Tuning a nanobody against a DUF3846 protein

The target is a protein containing DUF3846, a domain of unknown function, and the sequence here may cover just one domain.

Target sequence: MAEIIKTDGTRQPVQPANGTDFKLEEMQAIVGGDIELVFLNDTEIMVVNEEGKVHGLKHNPTATRIFKENHPSLSDYIVGDVLVCKEEQIK

Starting nanobody: DVQLQASGGGSVQAGGSLRLSCVASQNVDEFDKFGWYRQVPGSQRERVALIFEDIISYAGSVEGRFTISRDNAKNSIYLQMNNLKPEDSAVYYCRADGDEDYWGQGTQVTVSS

Modelled complex:
């Protein structure tokens, strides 16, 4: 199931507008700009704002925890609202 | 039907380089998403690199060492693999995803110490 994870910790279930896959513009609207794709595991990705830190977006503690659970050796963190979905849901 | 033919694998010593090629039977700019995946027998398939529109993403284990690219004139997608390590040994599969999902038959990469 796809969900938007907001900086306030809210997790909002979301479906692609066409019912099957998210379009680039949908993902850009969710994160508020150009996107970057972060692999979480074999099937899931996190869609994040490519320049979120440059634009001063707020830290996303929930998204950062999920990121670190899947990348425990990395010291990075996530900012802004993000989309978590399966790779098969982006086209 | 779309057919993908992967090639360029082989044996190389650690620190070496290989360039994988994937030739599609259709124009590659007709697809939204391309990727390279790898699998060691007995393990799940791992995403290595992905092109989605103009966005390129890599697995953390290969970032900085591998480069995915495409050449529309040659109807091809490439994976340049530099500074290869023994843990990169696997069968590498290319994938093209549009209305339907297509996979190449794979090419073996073997990296020895």
């Amino acid at each position: 199931m796809a969900e938007i994870i907001k900086t306030d910790g809210t997790r909002q279930p979301v479906q692609p507008a066409n019912g099957t896959d998210f379009k680039l513009e949908e993902m850009q609207a969710i994160v508020g700009g150009d996107i970057e794709l972060v692999f979480l595991n074999d099937t899931e990705i996190m869609v994040v704002n490519e320049e979120g830190k440059v634009h001063g977006l707020k830290h996303n503690p929930t998204a950062t925890r999920i990121f670190k659970e899947n990348h425990p050796s990395l010291s990075d963190y996530i900012v802004g609202d993000v989309l978590v979905c399966k790779e098969e849901q982006i086209k | 039907d779309v057919q993908l033919q992967a090639s360029g694998g082989g044996s190389v010593q650690a620190g070496g380089s290989l360039r994988l090629s994937c030739v599609a039977s259709q124009n590659v700019d007709e697809f939204d998403k391309f990727g390279w995946y790898r699998q060691v027998p007995g393990s799940q398939r791992e995403r290595v690199a992905l092109i989605f529109e103009d966005i390129i993403s890599y697995a953390g284990s290969v970032e900085g060492r591998f480069t995915i690219s495409r050449d529309n004139a040659k109807n091809s997608i490439y994976l340049q693999m530099n500074n290869l390590k023994p843990e990169d040994s696997a069968v590498y599969y290319c994938r093209a995803d549009g209305d339907e999902d297509y996979w190449g038959q794979g090419t073996q990469v073997t990296v020895s110490s």

The target's site includes helix residues L24, M27 and E87, strand residues I35, L37, F39 and E44, and loop residues N41, D42, I90 and K91. Numbering runs sequentially along each chain, without an antibody scheme. Every structure and verdict here comes from computation, not from measured binding. Each round mutates the parent, the best nanobody so far.

Problem 1. In the nanobody, D32 in CDR1 rests against target K91, and Y58 in CDR2 grazes target F39. Is D32Y+Y58F a predicted improvement over the parent?

Solution. No, it is a step backward, with no reliable pose. Tyrosine may crowd target K91, but either mutation could be responsible.

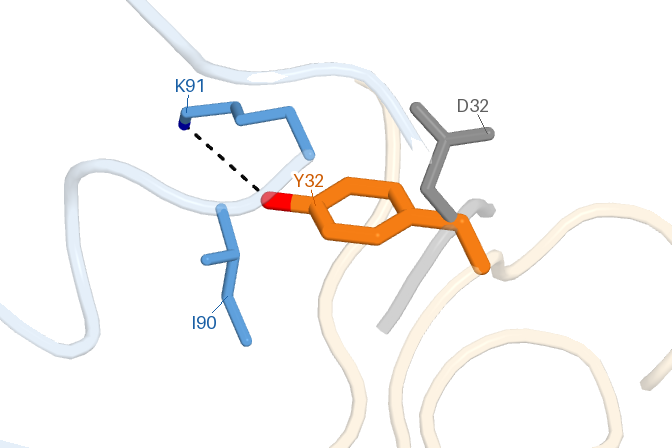
D32Y near target I90 and K91, with the old side chain gray, the new one orange and target residues blue. Only one of the repeated predictions is pictured each time, with dashes for its possible hydrogen bonds; only those that persist from model to model count as bonds in the text.

Problem 2. S57 in CDR2 hydrogen-bonds to the backbone of target L37 and lies against L37 and F39. Will S57F let the binder engage the target more strongly?

Solution. No, binding is predicted to weaken, and the placement becomes uncertain. A phenyl ring probably needs more room than this position offers.

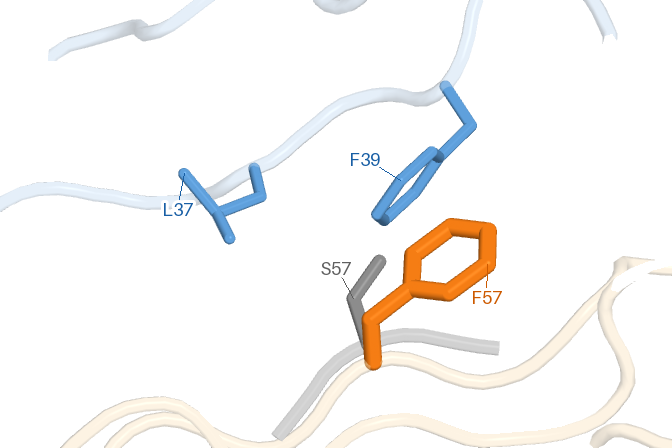
S57F beside target L37 and F39.

Problem 3. R95 in CDR3 forms a salt bridge with target E87. Would R95V hurt how the binder sticks?

Solution. Yes, it is predicted to hurt, and no dependable pose emerges. Short, uncharged valine cannot pair with glutamate, which likely explains the loss.

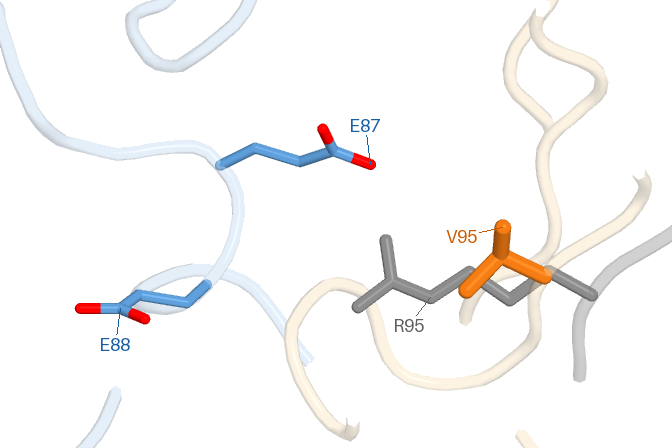
R95V near target E87 and E88.

Problem 4. I55 in CDR2 sits against target I35 and L37, while D99 in CDR3 has no lasting contact. Is I55P+D99V predicted to bind more strongly?

Solution. No, it appears weaker and lacks a trustworthy pose. Proline may distort CDR2, though its effect cannot be separated from valine's.

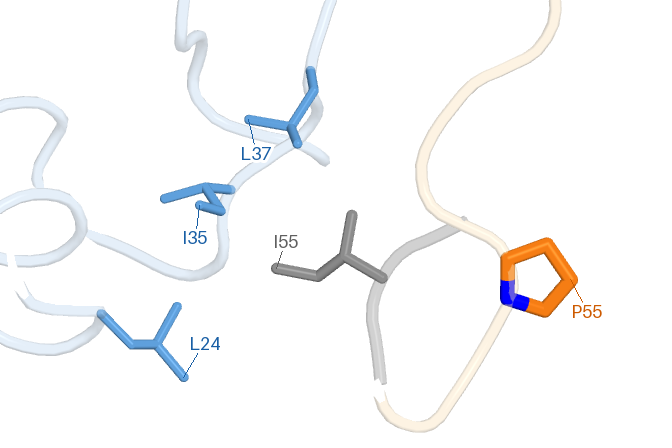
I55P laid onto the parent's pose, near target L24, I35 and L37.

Problem 5. F52 in CDR2 nestles among target M27, L37, I90 and K91, and S57 bonds to the backbone of target L37. Is F52Y+S57A a predicted improvement?

Solution. Yes, a large one, and it becomes the parent. Y52 keeps the ring's packing and adds hydrogen bonds to the backbone of target L24 and K91. A57 still touches target L37 and F39 without serine's bond, and framework R47 loses a bond to target D42. The tyrosine hydroxyl plausibly anchors the ring, although both mutations arrive together.

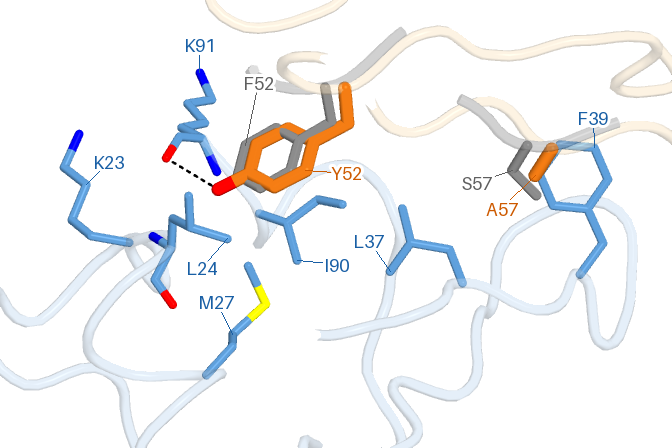
F52Y+S57A among target L24, M27, L37, F39, I90 and K91.

Problem 6. E100 in CDR3 has no lasting target contact. Will E100D make the binder engage more strongly?

Solution. No, it is expected to bind about as strongly, so the parent stays. Aspartate keeps the charge and likewise stays clear of the target.

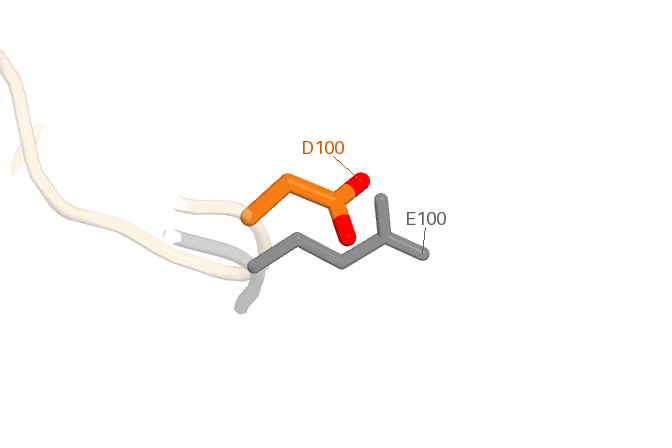
E100D, with no target residue close enough to draw.

Problem 7. Y52 packs into its pocket and bonds to target L24 and K91, while neighboring E53 brushes target L24. Would Y52G+E53L hurt binding?

Solution. Yes, it is predicted to hurt badly, leaving no reliable pose. Glycine removes both ring and hydroxyl, the likeliest cause, though leucine may contribute.

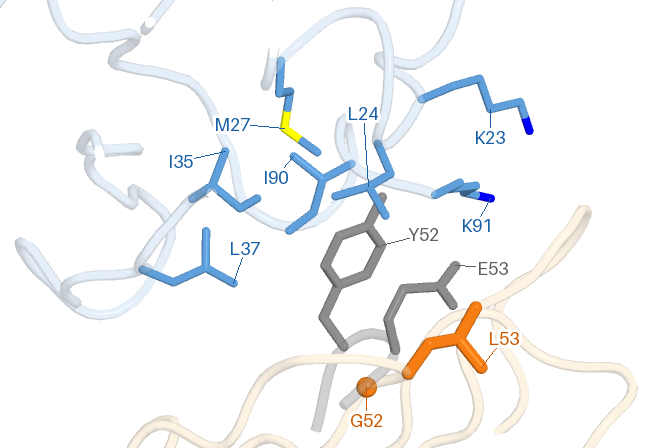
Y52G+E53L laid onto the parent's pose, near target L24, M27, L37, I90 and K91.

Problem 8. F34 in CDR1 has no steady target contact, and A57 touches target L37 and F39. Is F34L+A57S predicted to bind more strongly?

Solution. No, it appears comparable and is not kept. L34 stays off the target. S57 and R47 regain their bonds to target L37 and D42, while S57 and I55 stop packing against L37. Since serine returns at no evident cost, Y52 probably supplies most of the round 5 gain.

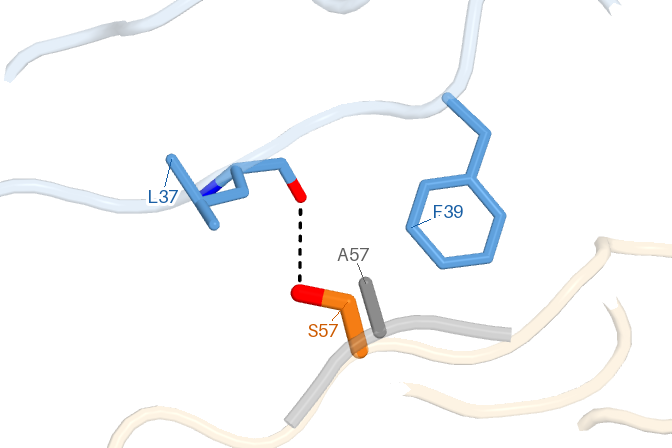
A57S beside target L37 and F39.

Problem 9. L50 in CDR2 leans on target F39 and E87, and the backbone of G98 in CDR3 bonds to target K91. Is L50P+G98N a predicted improvement?

Solution. No, it is a large step backward, without a credible pose. Proline could disrupt the start of CDR2, or asparagine could disfavor a turn that glycine allows.

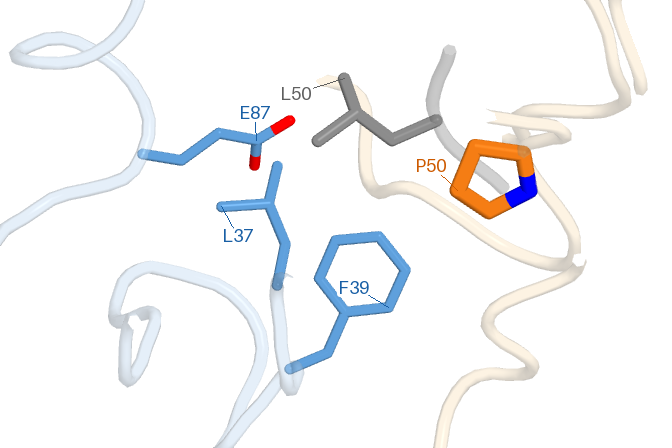
L50P near target L37, F39 and E87.

Problem 10. I56 in CDR2 makes no steady target contact. Will I56K let the binder engage more strongly?

Solution. Yes, stronger binding is predicted, and this becomes the parent. K56 only skims target L37. R47 gains a hydrogen bond from its backbone to target D42, but K33 loses its salt bridge with target E87, and D97 now sits near that like charge. These contacts do not clearly explain the gain, though a positive charge may suit this acidic target.

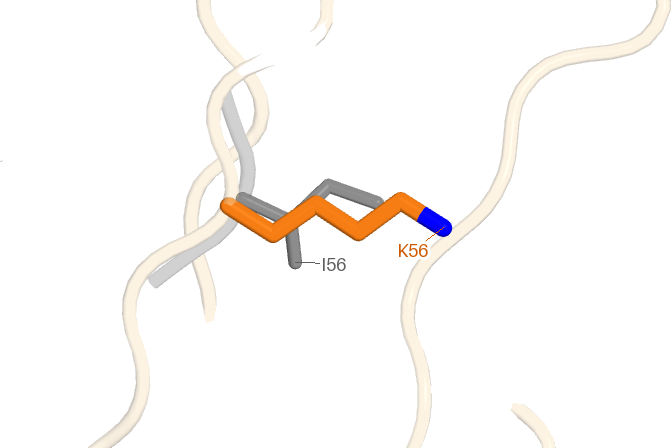
I56K, with no target residue close enough to draw.

Problem 11. D32 rests against target K91, and D101 in CDR3 has no lasting contact. Would D32Q+D101E hurt binding?

Solution. Yes, it is predicted to hurt. Q32 still touches target K91, and E101 stays clear. K33 regains its bridge to target E87, but Y52's bond and D97's salt bridge to target K91 vanish, as does R47's new bond. A looser hold on K91 may be the cause, with neither mutation isolated.

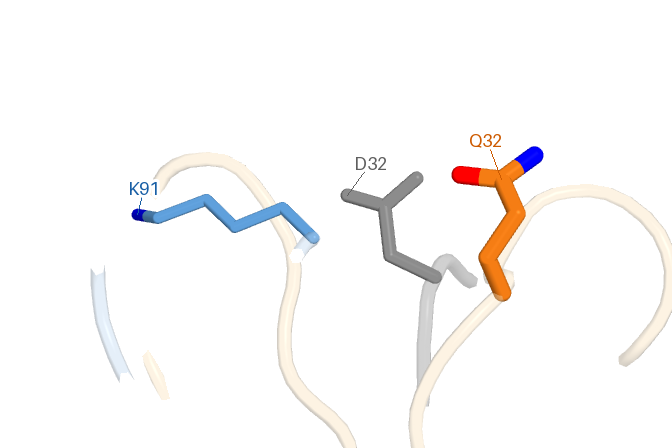
D32Q beside target K91.

Problem 12. Y52 bonds to target L24 and K91 and packs against M27, L37, I90 and K91. Is Y52W predicted to bind more strongly?

Solution. No, it appears much weaker. Tryptophan touches target L24, M27, I90 and K91 but makes neither hydrogen bond and leaves L37. G98 and R47 also lose backbone bonds. Extra ring surface apparently cannot replace a well-placed hydroxyl.

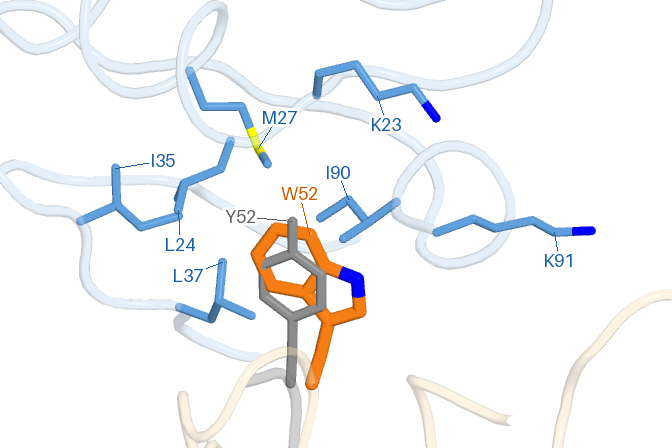
Y52W among target L24, M27, L37, I90 and K91.

Problem 13. The parent's Y52 again offers ring packing and bonds to target L24 and K91. Is Y52L a predicted improvement?

Solution. No, it is a large step backward. Leucine retains target L37, I90 and K91 but misses M27 and both hydrogen bonds. Hydrophobicity alone seems insufficient here.

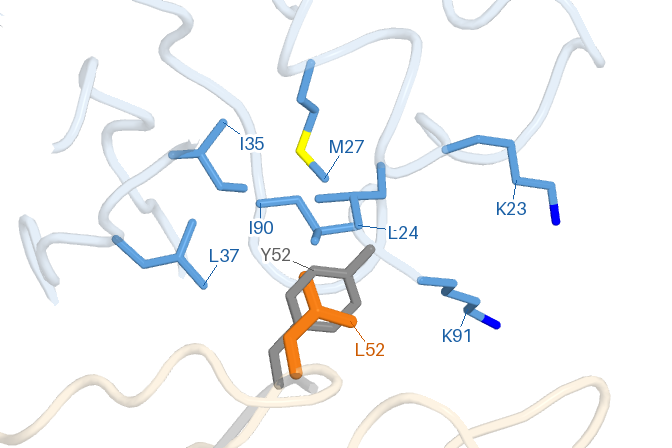
Y52L among target L24, M27, L37, I90 and K91.

Problem 14. Neither E30 in CDR1 nor D101 steadily touches the target. Will E30D+D101T make the binder engage more strongly?

Solution. No, weaker binding is predicted. Neither new residue makes contact, yet the bridges from R95 to target E87 and from D97 to target K91 disappear, along with R47's backbone bond. An indirect shift in the loops is one possible reason.

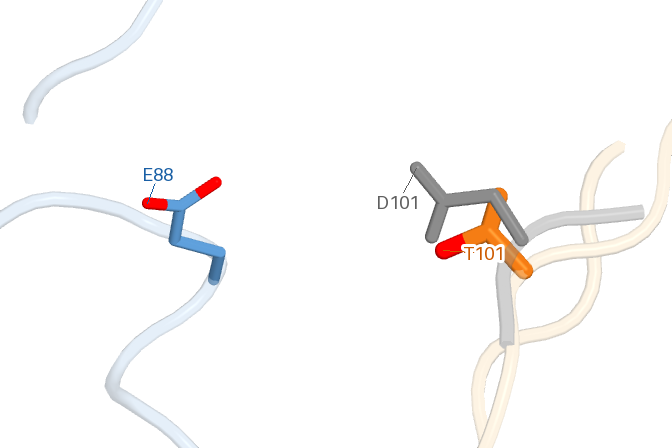
D101T near target E88.

Problem 15. D97 in CDR3 pairs with target K91 but lies near negative target E87, while D101 makes no steady contact. Would D97V+D101T hurt binding?

Solution. No, little effect is expected, and the parent stays. V97 only grazes target K91, and T101 stays clear. K33 regains its bridge to target E87, and E53 settles against target L24. Losing an attraction and a repulsion together may roughly cancel.

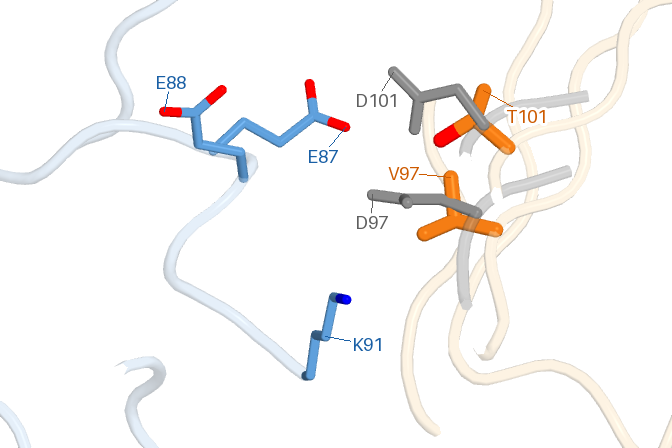
D97V+D101T near target E87, E88 and K91.

Problem 16. K33 in CDR1 bonds to the backbone of target E87 and I90, and A57 touches target L37 and F39. Is K33W+A57I predicted to bind more strongly?

Solution. No, it appears much weaker, with no dependable pose. Tryptophan removes lysine's hydrogen-bonding amine, and isoleucine may crowd position 57, as phenylalanine seems to. Either could suffice.

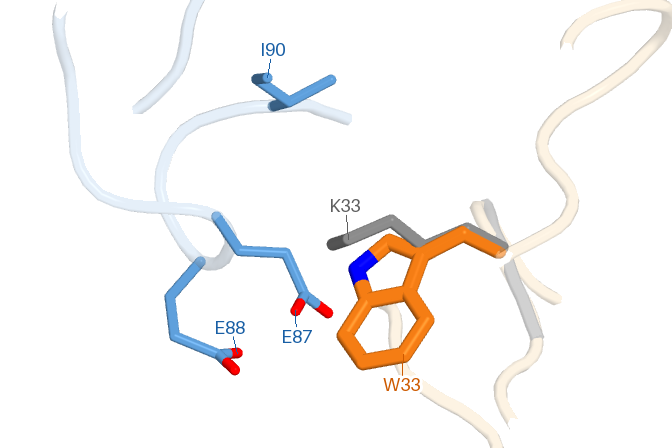
K33W laid onto the parent's pose, near target E87, E88 and I90.

Problem 17. Y52 bonds to target L24 and K91 from within its pocket, and D101 stays off the target. Is Y52F+D101N a predicted improvement?

Solution. No, it is a large step backward. F52 packs extensively but loses both hydrogen bonds, and N101 brushes target K91. The R95 and D97 salt bridges also go. This fits a key role for the hydroxyl, although D101N may share the blame.

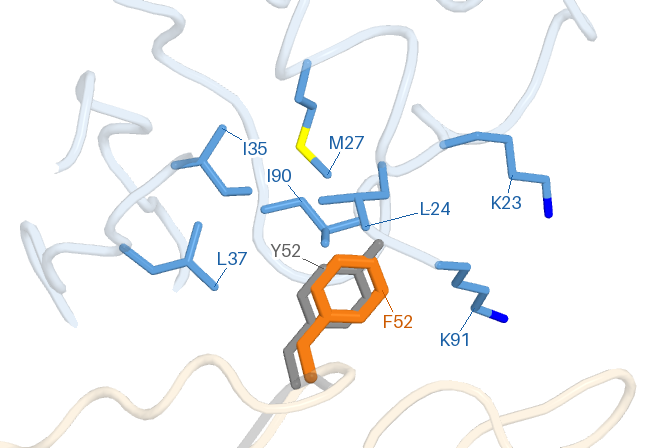
Y52F among target L24, M27, L37, I90 and K91.

Problem 18. I55 sits against target I35 and L37. Will I55F let the binder engage more strongly?

Solution. No, it is expected to bind less strongly. F55 keeps both contacts and adds target L24, but R47 loses its backbone bond to target D42. The bulkier ring may nudge the binder out of place.

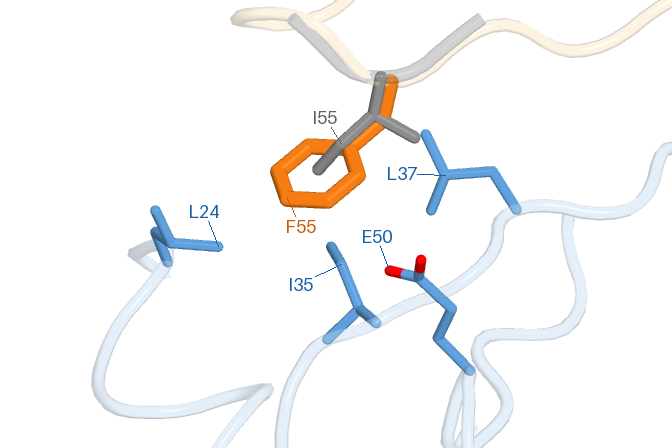
I55F near target L24, I35 and L37.

Problem 19. L50 leans on target F39 and E87. Would L50V hurt binding?

Solution. Yes, it is predicted to hurt badly. Valine reaches only target F39, while D32 and Y52 lose contacts with target K91 and R47 loses its backbone bond. Leucine's length probably helps seat the surrounding interface.

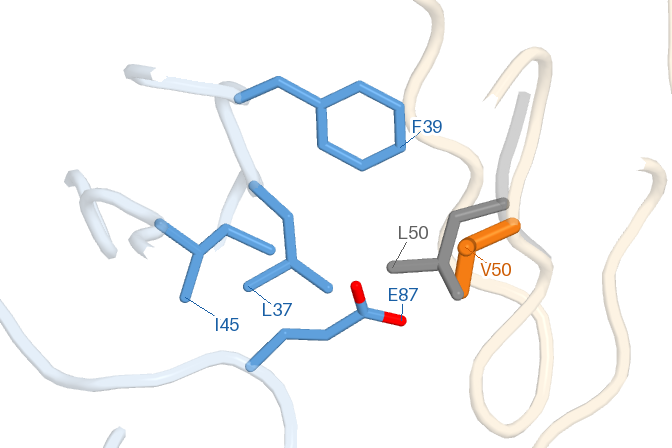
L50V near target L37, F39, I45 and E87.

The best design is the round 10 parent, carrying F52Y+I56K+S57A. It is predicted to bind far better than the start, with moderate confidence in the modelled interface.

Final sequence: DVQLQASGGGSVQAGGSLRLSCVASQNVDEFDKFGWYRQVPGSQRERVALIYEDIKAYAGSVEGRFTISRDNAKNSIYLQMNNLKPEDSAVYYCRADGDEDYWGQGTQVTVSS

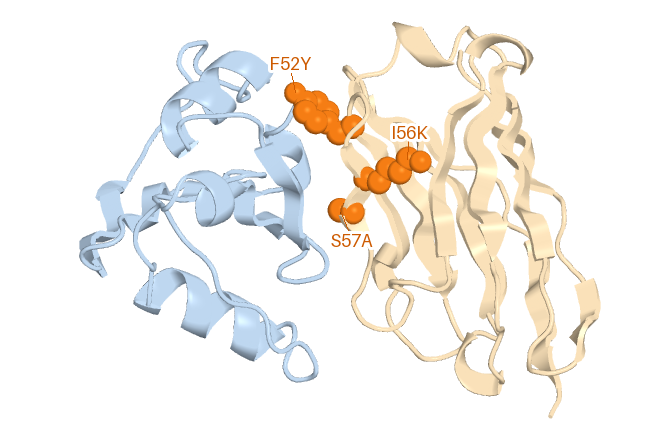
The final complex, with the target pale blue, the binder pale orange and side chains that differ from the start as orange spheres.

Against this target, the predictions favor tyrosine at binder position 52, packing among target M27, L37, I90 and K91 while bonding to the backbone of L24 and K91. Along the target's hydrophobic strand they favor leucine at 50, isoleucine at 55 and small alanine or serine at 57. Lysine at 56 helps for unclear reasons. Binder R47 and R95 supply positive charge to target E87, while K33 and G98 hydrogen-bond to the end of the target chain.

The predictions disfavor replacing Y52, shortening L50, swapping R95 for valine, or placing phenylalanine at 55 or 57. Variants with proline in CDR2 also fare poorly, though always alongside a second mutation. More contact alone is no guide, and even mutations away from the target can unsettle its modelled salt bridges.